Side-chain replacements in a minibinder against NrdR

An arginine stands out at this site on the bacterial transcriptional repressor NrdR. In the starting complex with a 94-residue helical minibinder, it pairs with acidic side chains of the binder while also lying close to one of the binder's own arginines. All structures and outcomes described here are computed predictions, and none has been measured.

Target sequence: MKCPYCRAETTDVYNSRPTKFGTQIWRRRRCLSCHESFTTYEAADLGFMKVMKKSGKRERYSRAKLFSGIYGAFLEISGKQNVVDAVTDTVESRILDTKKEEIHTDQIAQIVLATLKHYNMAAFMRYLANQADVVNEAQLRRELKKY

Starting binder sequence: DDADDARAERFAERLARRGVDFSLADFQAFARDPSRWREFLREMRRSSRNSPEMRDKVEAAERFAERARRRNGLSDSTLFSIILIFFEELLEQQ

Backbone model:
């Protein structure tokens, strides 16, 4: 791996451990050329999964897109990034539990909503507002019962 | 009717348990005039100044209602009903 400071290709790992949630490997690396140390996180690449969009287009799964959608559901609070990371990890684990290599954006949204309902009801409502066209009381009650 | 009054009383009681100073009479006045749903949310926000959890819930309801109005053109009556459903769900969470 190239050093992020001097771009030399001579870097090595001198410490590794799993993160708190076990979904990533924390690695401490050093450059043998400039002697700077830096941290990397290794995670499973879910890019083998295809996401089917409502438009009919297909794209690779992106954690960044998932994270961004969840992030927008929360108010600015201390530790928001860590909370959203934890929710995103839970959602990714549940996506993997489907054992599918193709998944519709609506299915991802359903997993996010089910997860948020147990984590934070306000975030659930903000996310739901972006995902569903609610036109009456009966429809809203049905959406709330799904999760 | 009596069912609507009971619902209003339970709603006001749950708000009081969370330290939200929002009177039953004010709630009933808003319920009889759904066109004032924005005023209702503003009053909920004001009454929730000392409860960060309730302020978060009020903001979520306001964002949902404004988006639903703009996106789907919902009537004031439908919007007020939707807002109440959200608060009922929010206040039922432990």
């Amino acid at each position: 791996m190239k050093c992020p400071y001097c771009r030399a290709e001579t870097t090595d790992v001198y410490n590794s451990r799993p993160t708190k949630f076990g979904t990533q490997i924390w690695r401490r690396r050093r450059c043998l050329s400039c002697h700077e140390s830096f941290t990397t996180y290794e995670a499973a690449d879910l890019g083998f999964m295809k996401v089917m969009k409502k438009s009919g287009k297909r794209e690779r799964y992106s954690r960044a897109k998932l994270f961004s959608g969840i992030y927008g559901a929360f108010l600015e609070i201390s530790g928001k990034q860590n909370v959203v990371d934890a929710v995103t990890d839970t959602v990714e684990s549940r996506i993997l539990d489907t054992k599918k290599e193709e998944i519709h954006t609506d299915q991802i949204a359903q997993i996010v909503l089910a997860t948020l309902k147990h984590y934070n009801m306000a975030a659930f409502m903000r996310y739901l507002a972006n995902q569903a066209d609610v036109v009456n009381e009966a429809q809203l009650r049905r959406e709330l019962k799904k999760y | 009717d009596d069912a609507d009054d009971a619902r209003a009383e339970r709603f006001a009681e749950r708000l009081a348990r969370r330290g939200v100073d929002f009177s039953l009479a004010d709630f009933q006045a808003f319920a009889r005039d759904p066109s004032r749903w924005r005023e209702f949310l503003r009053e909920m926000r004001r009454s929730s100044r000392n409860s960060p959890e309730m302020r978060d819930k009020v903001e979520a309801a306001e964002r949902f209602a404004e988006r639903a109005r703009r996106r789907n053109g919902l009537s004031d009556s439908t919007l007020f009903s939707i807002i109440l459903i959200f608060f009922e769900e929010l206040l039922e969470q432990q």

That arginine is the target's Arg126, and the binder meets the site mainly through helices 4 and 5. Residues numbered above 94 belong to the target, and the rest to the binder unless stated otherwise. Each variant is made from, and compared with, the baseline, meaning the best design so far.

The first variant has phenylalanine in place of Glu89, a helix 5 residue resting against Met121 and Leu144. Predicted affinity increases, and this becomes the baseline. The ring keeps both neighbors and adds Phe124 and Met125, although Glu88 loses its salt bridge to Arg141. This nonpolar patch probably suits an aromatic ring better than a carboxylate, which is costly to remove from water.

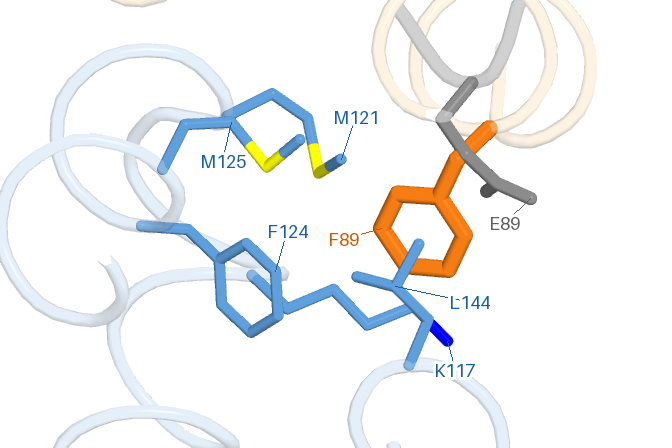
Phenylalanine (orange) in place of Glu89 (gray), with target residues in blue, including Met121, Phe124, Met125 and Leu144. Here and below, any dashes link polar atoms that lie close in one sampled model; the text follows the consensus of the predictions, so the two can differ.

Next comes threonine in place of Ile85, which lies against Glu137, Leu140 and Arg141 from helix 5. Predicted affinity is about the same, so isoleucine stays. Threonine reaches the same residues, and the Glu88 salt bridge returns. A partly charged neighborhood may accept either branched side chain.

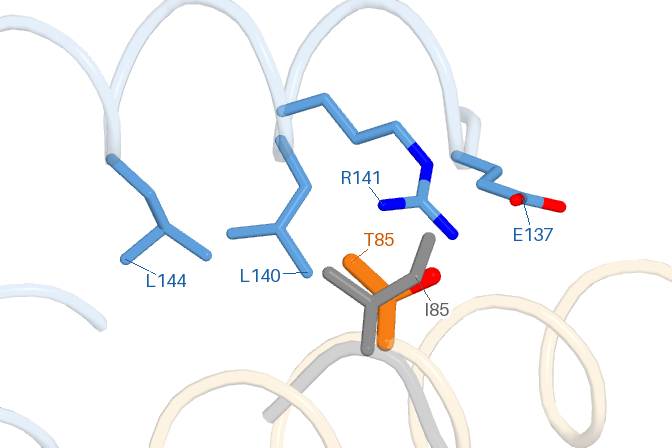
Threonine in place of Ile85, beside the target's Glu137, Leu140 and Arg141.

On helix 4, lysine goes in place of Arg67, which hydrogen-bonds to the Ala129 backbone and touches Asn130. The prediction hardly moves, and the baseline stands. Lysine bonds to Asn130 instead, apparently exchanging one polar contact for a comparable one.

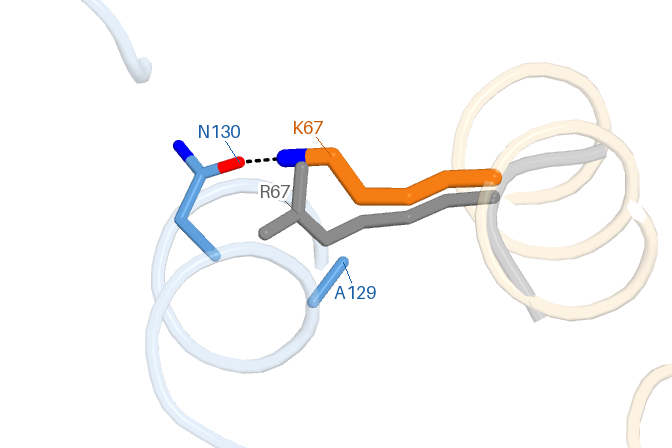
Lysine in place of Arg67, near the target's Ala129 and Asn130.

Another variant pairs methionine in place of Arg67 with glutamine in place of Phe89, altering both the bond to Ala129 and the ring among Met121, Phe124, Met125 and Leu144. The result is a large predicted loss, and neither is kept. No reliable arrangement of the complex emerges. Methionine cannot donate arginine's hydrogen bond and glutamine brings polarity to a greasy patch, so either could be responsible.

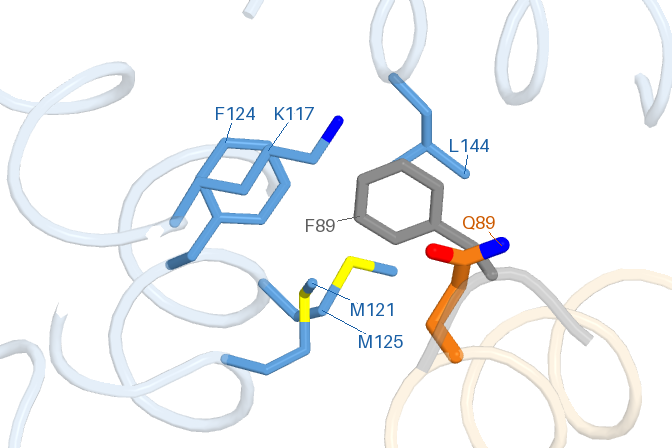
Glutamine in place of Phe89, with the target's Met121, Phe124, Met125 and Leu144.

Glutamate is then tried in place of Leu90, a helix 5 residue that contacts Met121 and Met125. Predicted affinity decreases sharply, and leucine remains. The binder can no longer be placed with confidence, plausibly because the methionines offer nothing to offset a buried charge.

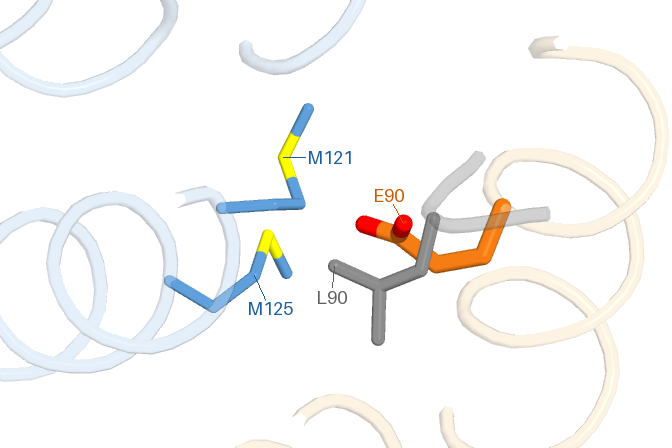
Glutamate in place of Leu90, next to the target's Met121 and Met125.

Also on helix 5, glutamate in place of Thr78 accompanies tyrosine in place of Phe89. The threonine only grazes Val135 and Asn136, while the phenylalanine occupies the patch around Phe124. Together they bring a predicted loss and are dropped. Glu78 makes no lasting contact, Tyr89 keeps the ring's partners, and Phe64 loses touch with Leu128. The added hydroxyl may be unwelcome among nonpolar residues, but its effect cannot be separated from that of the new charge.

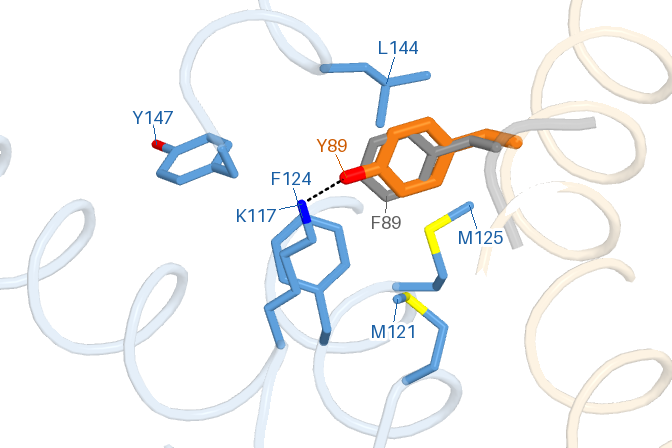
Tyrosine in place of Phe89, among the target's Met121, Phe124, Met125, Leu144 and Tyr147.

The next replacement is tryptophan in place of Phe64, which extends from helix 4 onto Leu128, Ala129 and Val134. A large predicted loss follows, so phenylalanine is retained. The modelled complex is too uncertain to give contacts, but the larger ring may simply not fit.

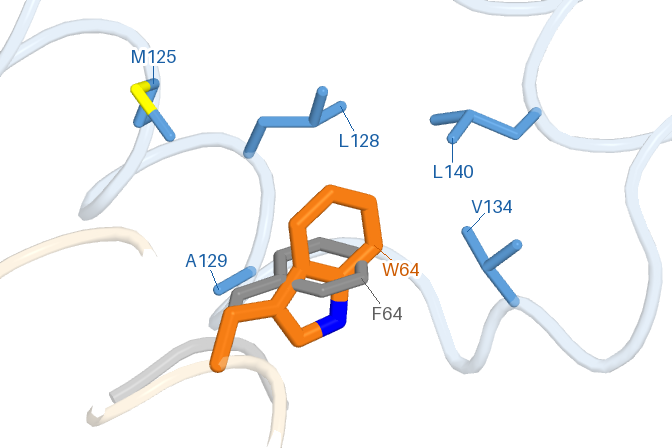
Tryptophan in place of Phe64, with the target's Leu128, Ala129 and Val134.

Near the end of helix 5, phenylalanine goes in place of Gln93, which hydrogen-bonds to Lys117 and leans on both it and Met121. Predicted affinity decreases, and glutamine stays. The ring touches the same residues but cannot form the hydrogen bond, which likely accounts for the difference.

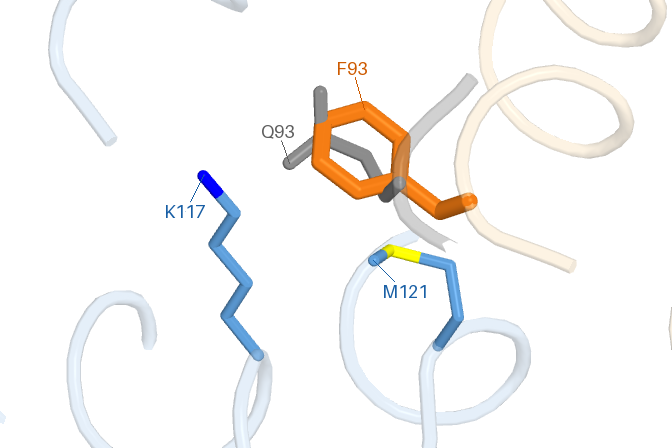
Phenylalanine in place of Gln93, beside the target's Lys117 and Met121.

Tyrosine in place of Asp56 is then combined with arginine in place of Phe86. On helix 4, the aspartate touches the target's Leu75 and Ala122 and holds Arg126 through a salt bridge and a backbone hydrogen bond. On helix 5, the phenylalanine sits against Met125, Leu128 and Leu140. Predicted affinity decreases greatly, and both replacements are discarded. The variant has no dependable binding geometry. Removing an ion pair and pushing a charge into a nonpolar surface could each contribute.

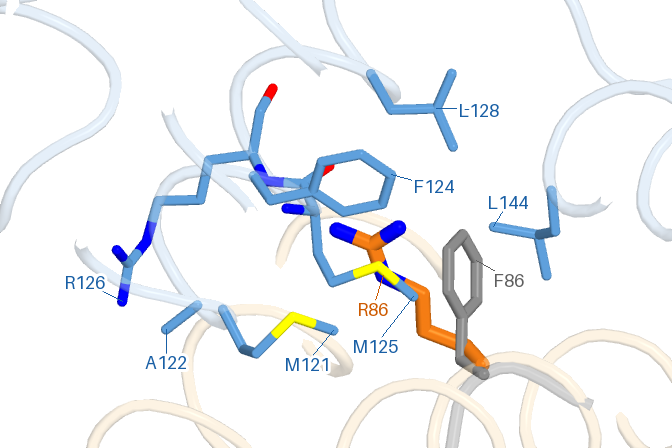
Arginine in place of Phe86, superimposed on the earlier design's pose, near the target's Met125, Leu128 and Leu144.

On helix 4, aspartate in place of Glu59 comes with phenylalanine in place of Arg63. Glu59 forms a salt bridge with Arg126, whereas Arg63 presses its like charge against that residue and hydrogen-bonds to the backbone of the target's Gly72. The pair gives a predicted gain, and both enter the baseline. Asp59 makes a backbone hydrogen bond with Arg126, and Phe63 lies across Arg126, Ala129 and Asn130. Meanwhile, Asp56 gives up its links to Arg126 and the target's Leu75. Trading charge repulsion for a ring that can lie against arginine is a plausible explanation, though neither replacement is tested alone.

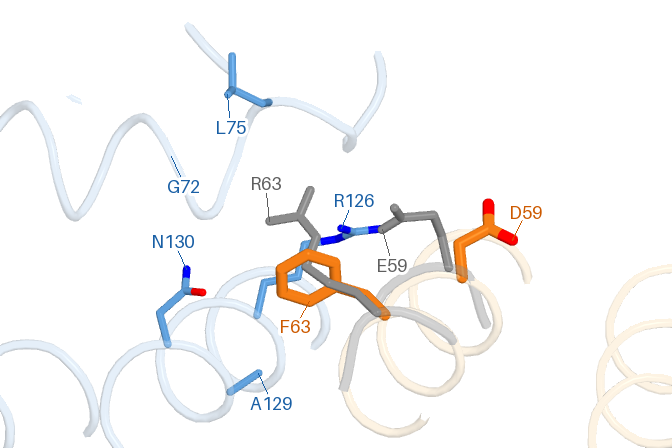
Phenylalanine in place of Arg63 and aspartate in place of Glu59, with the target's Arg126, Ala129 and Asn130.

Tyrosine in place of Asp56 now appears by itself. In this baseline, the aspartate only brushes the target's Glu76, Ile77 and Ala122. The predicted loss is large, so aspartate is kept. Tyrosine settles against the target's Leu75 and Ala122, contacts that do not explain the result. Its bulk or the missing negative charge may matter.

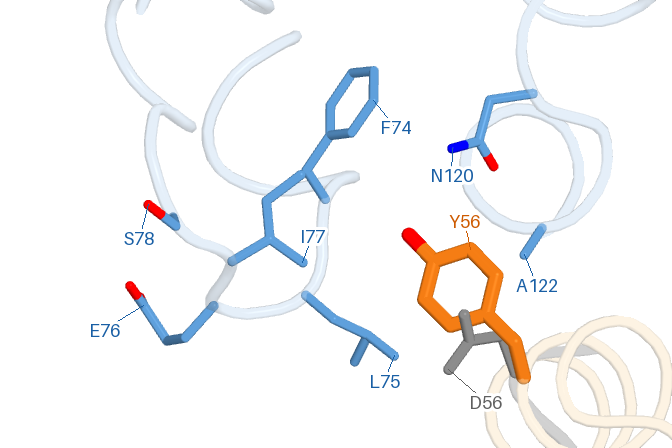
Tyrosine in place of Asp56, near the target's Leu75, Glu76, Ile77 and Ala122.

One position along, isoleucine goes in place of Lys57, which touches Met121. Predicted affinity increases, making this the new baseline. Isoleucine contacts both Met121 and Ala122, while Phe86 gains Leu144 and Phe63 loses Asn130. A compact hydrocarbon probably matches this nonpolar spot better than a flexible, charged chain.

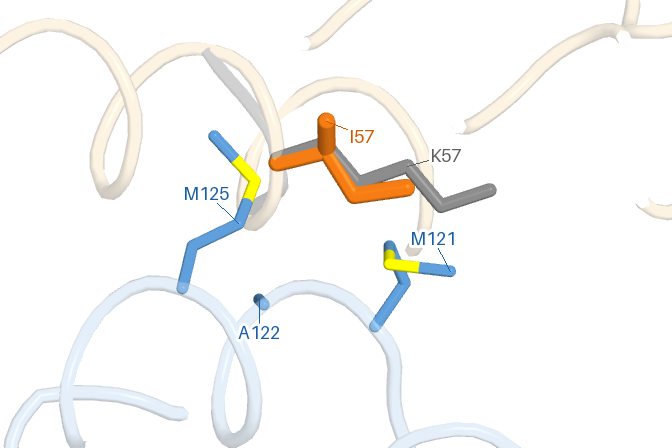
Isoleucine in place of Lys57, with the target's Met121, Ala122 and Met125.

Threonine in place of Ile85 returns on this baseline, where isoleucine still meets Glu137, Leu140 and Arg141. Predicted affinity holds level, and the replacement is not adopted. Threonine lets go of Glu137 while Ile82 picks up Asn136, small shifts that may cancel.

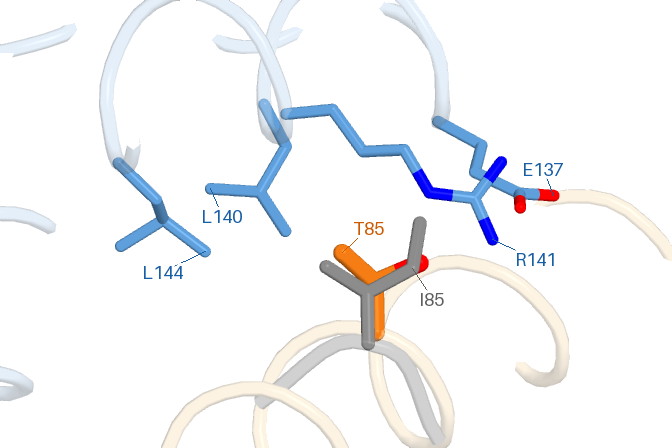
Threonine in place of Ile85, facing the target's Glu137, Leu140 and Arg141.

Arginine in place of Phe86 is next tried alone, replacing a ring that contacts Met125, Leu128, Leu140 and Leu144. Predicted affinity decreases steeply, and phenylalanine stays. Arginine retains only Met125 and Leu140, and Phe64 also parts from Leu128. Polar contacts elsewhere both form and break, but the likely cause is a charge within the hydrophobic center of the interface.

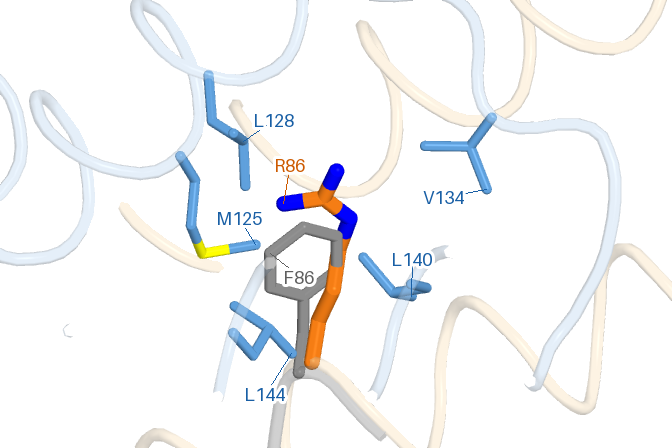
Arginine in place of Phe86, among the target's Met125, Leu128, Leu140 and Leu144.

On helix 2, alanine goes in place of Asp26, which has no persistent contact with the target. There is no appreciable predicted change, and the baseline carries on. Alanine makes no regular contact either, as expected away from the interface.

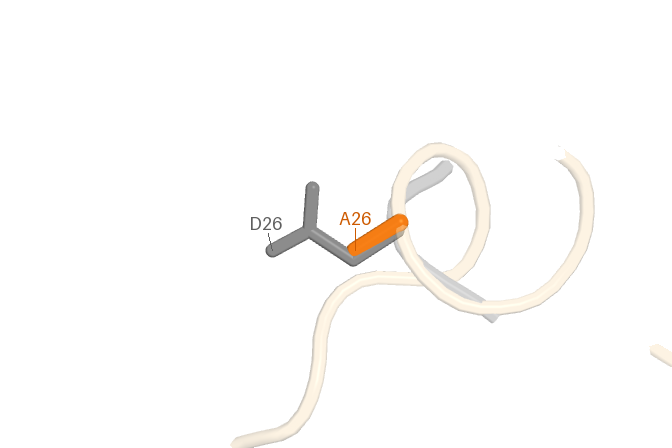
Alanine in place of Asp26, with no target residue near enough to draw.

Leucine in place of Arg7 is paired with glutamate in place of Arg71. The former arginine, on helix 1, sits near the like charge of Arg141, and the latter, on helix 4, skims Asp133. Predicted affinity is essentially unchanged, so neither is carried forward. Neither new side chain engages the target consistently, although Arg67 gains a hydrogen bond to Asn130. Both positions may be too peripheral to matter, or their effects may offset each other.

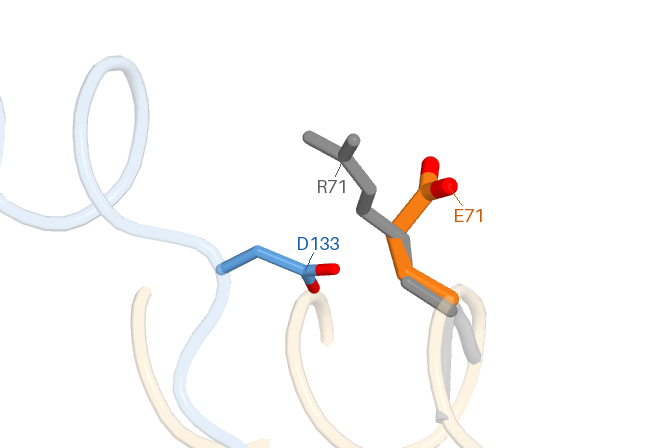
Glutamate in place of Arg71, near the target's Asp133.

Histidine then goes in place of Ser81, which meets Glu137 from helix 5. The prediction shows neither gain nor loss, and serine remains. Histidine touches the same glutamate, suggesting room for a larger side chain but little for it to add.

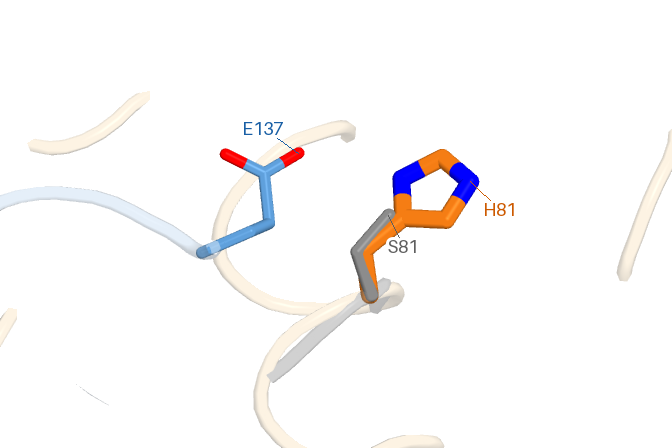
Histidine in place of Ser81, beside the target's Glu137.

Lysine in place of Arg67 is combined with threonine in place of Ile85. The arginine touches Ala129 and bonds to its backbone, and the isoleucine meets Glu137, Leu140 and Arg141. Predicted affinity stays about where it was, leaving the baseline intact. Lysine touches Ala129 and bonds to Asn130, while threonine keeps Leu140 and Arg141. They seem as tolerable together as apart.

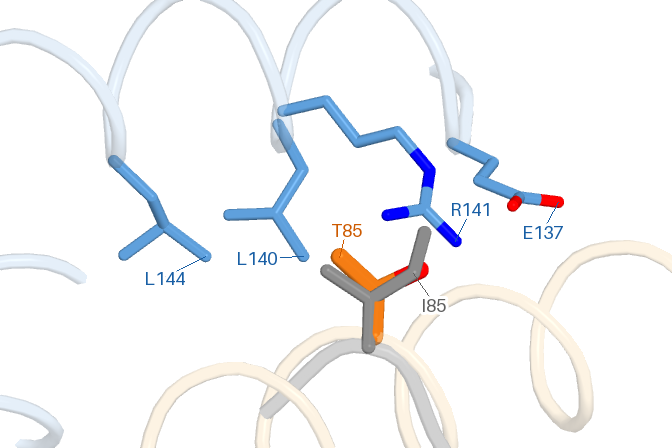
Threonine in place of Ile85, alongside the target's Glu137, Leu140, Arg141 and Leu144.

The best design overall carries isoleucine in place of Lys57, aspartate in place of Glu59, and phenylalanine in place of both Arg63 and Glu89. It shows a large predicted gain over the start, and its interface is modelled with confidence.

Final binder sequence: DDADDARAERFAERLARRGVDFSLADFQAFARDPSRWREFLREMRRSSRNSPEMRDIVDAAEFFAERARRRNGLSDSTLFSIILIFFEFLLEQQ

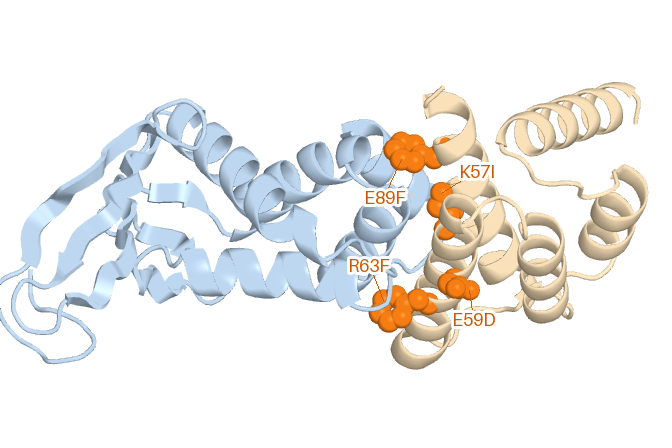
The whole final complex, with the target pale blue, the binder pale orange and the side chains that differ from the start as orange spheres.

Against NrdR, the predictions favor nonpolar cover for the surface formed by Met121, Ala122, Phe124, Met125, Leu128, Leu140 and Leu144. The binder supplies it with phenylalanine at 64, 86 and 89, isoleucine at 57 and leucine at 90. Beside Arg126, they favor phenylalanine at 63 together with aspartate at 59. At the edges, they prefer aspartate at 56 and a hydrogen-bonding glutamine at 93, facing Lys117, while positions 67, 81 and 85 tolerate lysine, histidine and threonine, respectively, without benefit.

The predictions argue against charge at 86, 89 or 90 and, less certainly, against neutral polar groups at 89. They also argue against adding aromatic bulk indiscriminately, since tyrosine at 56, tryptophan at 64 and phenylalanine at 93 each decrease predicted affinity.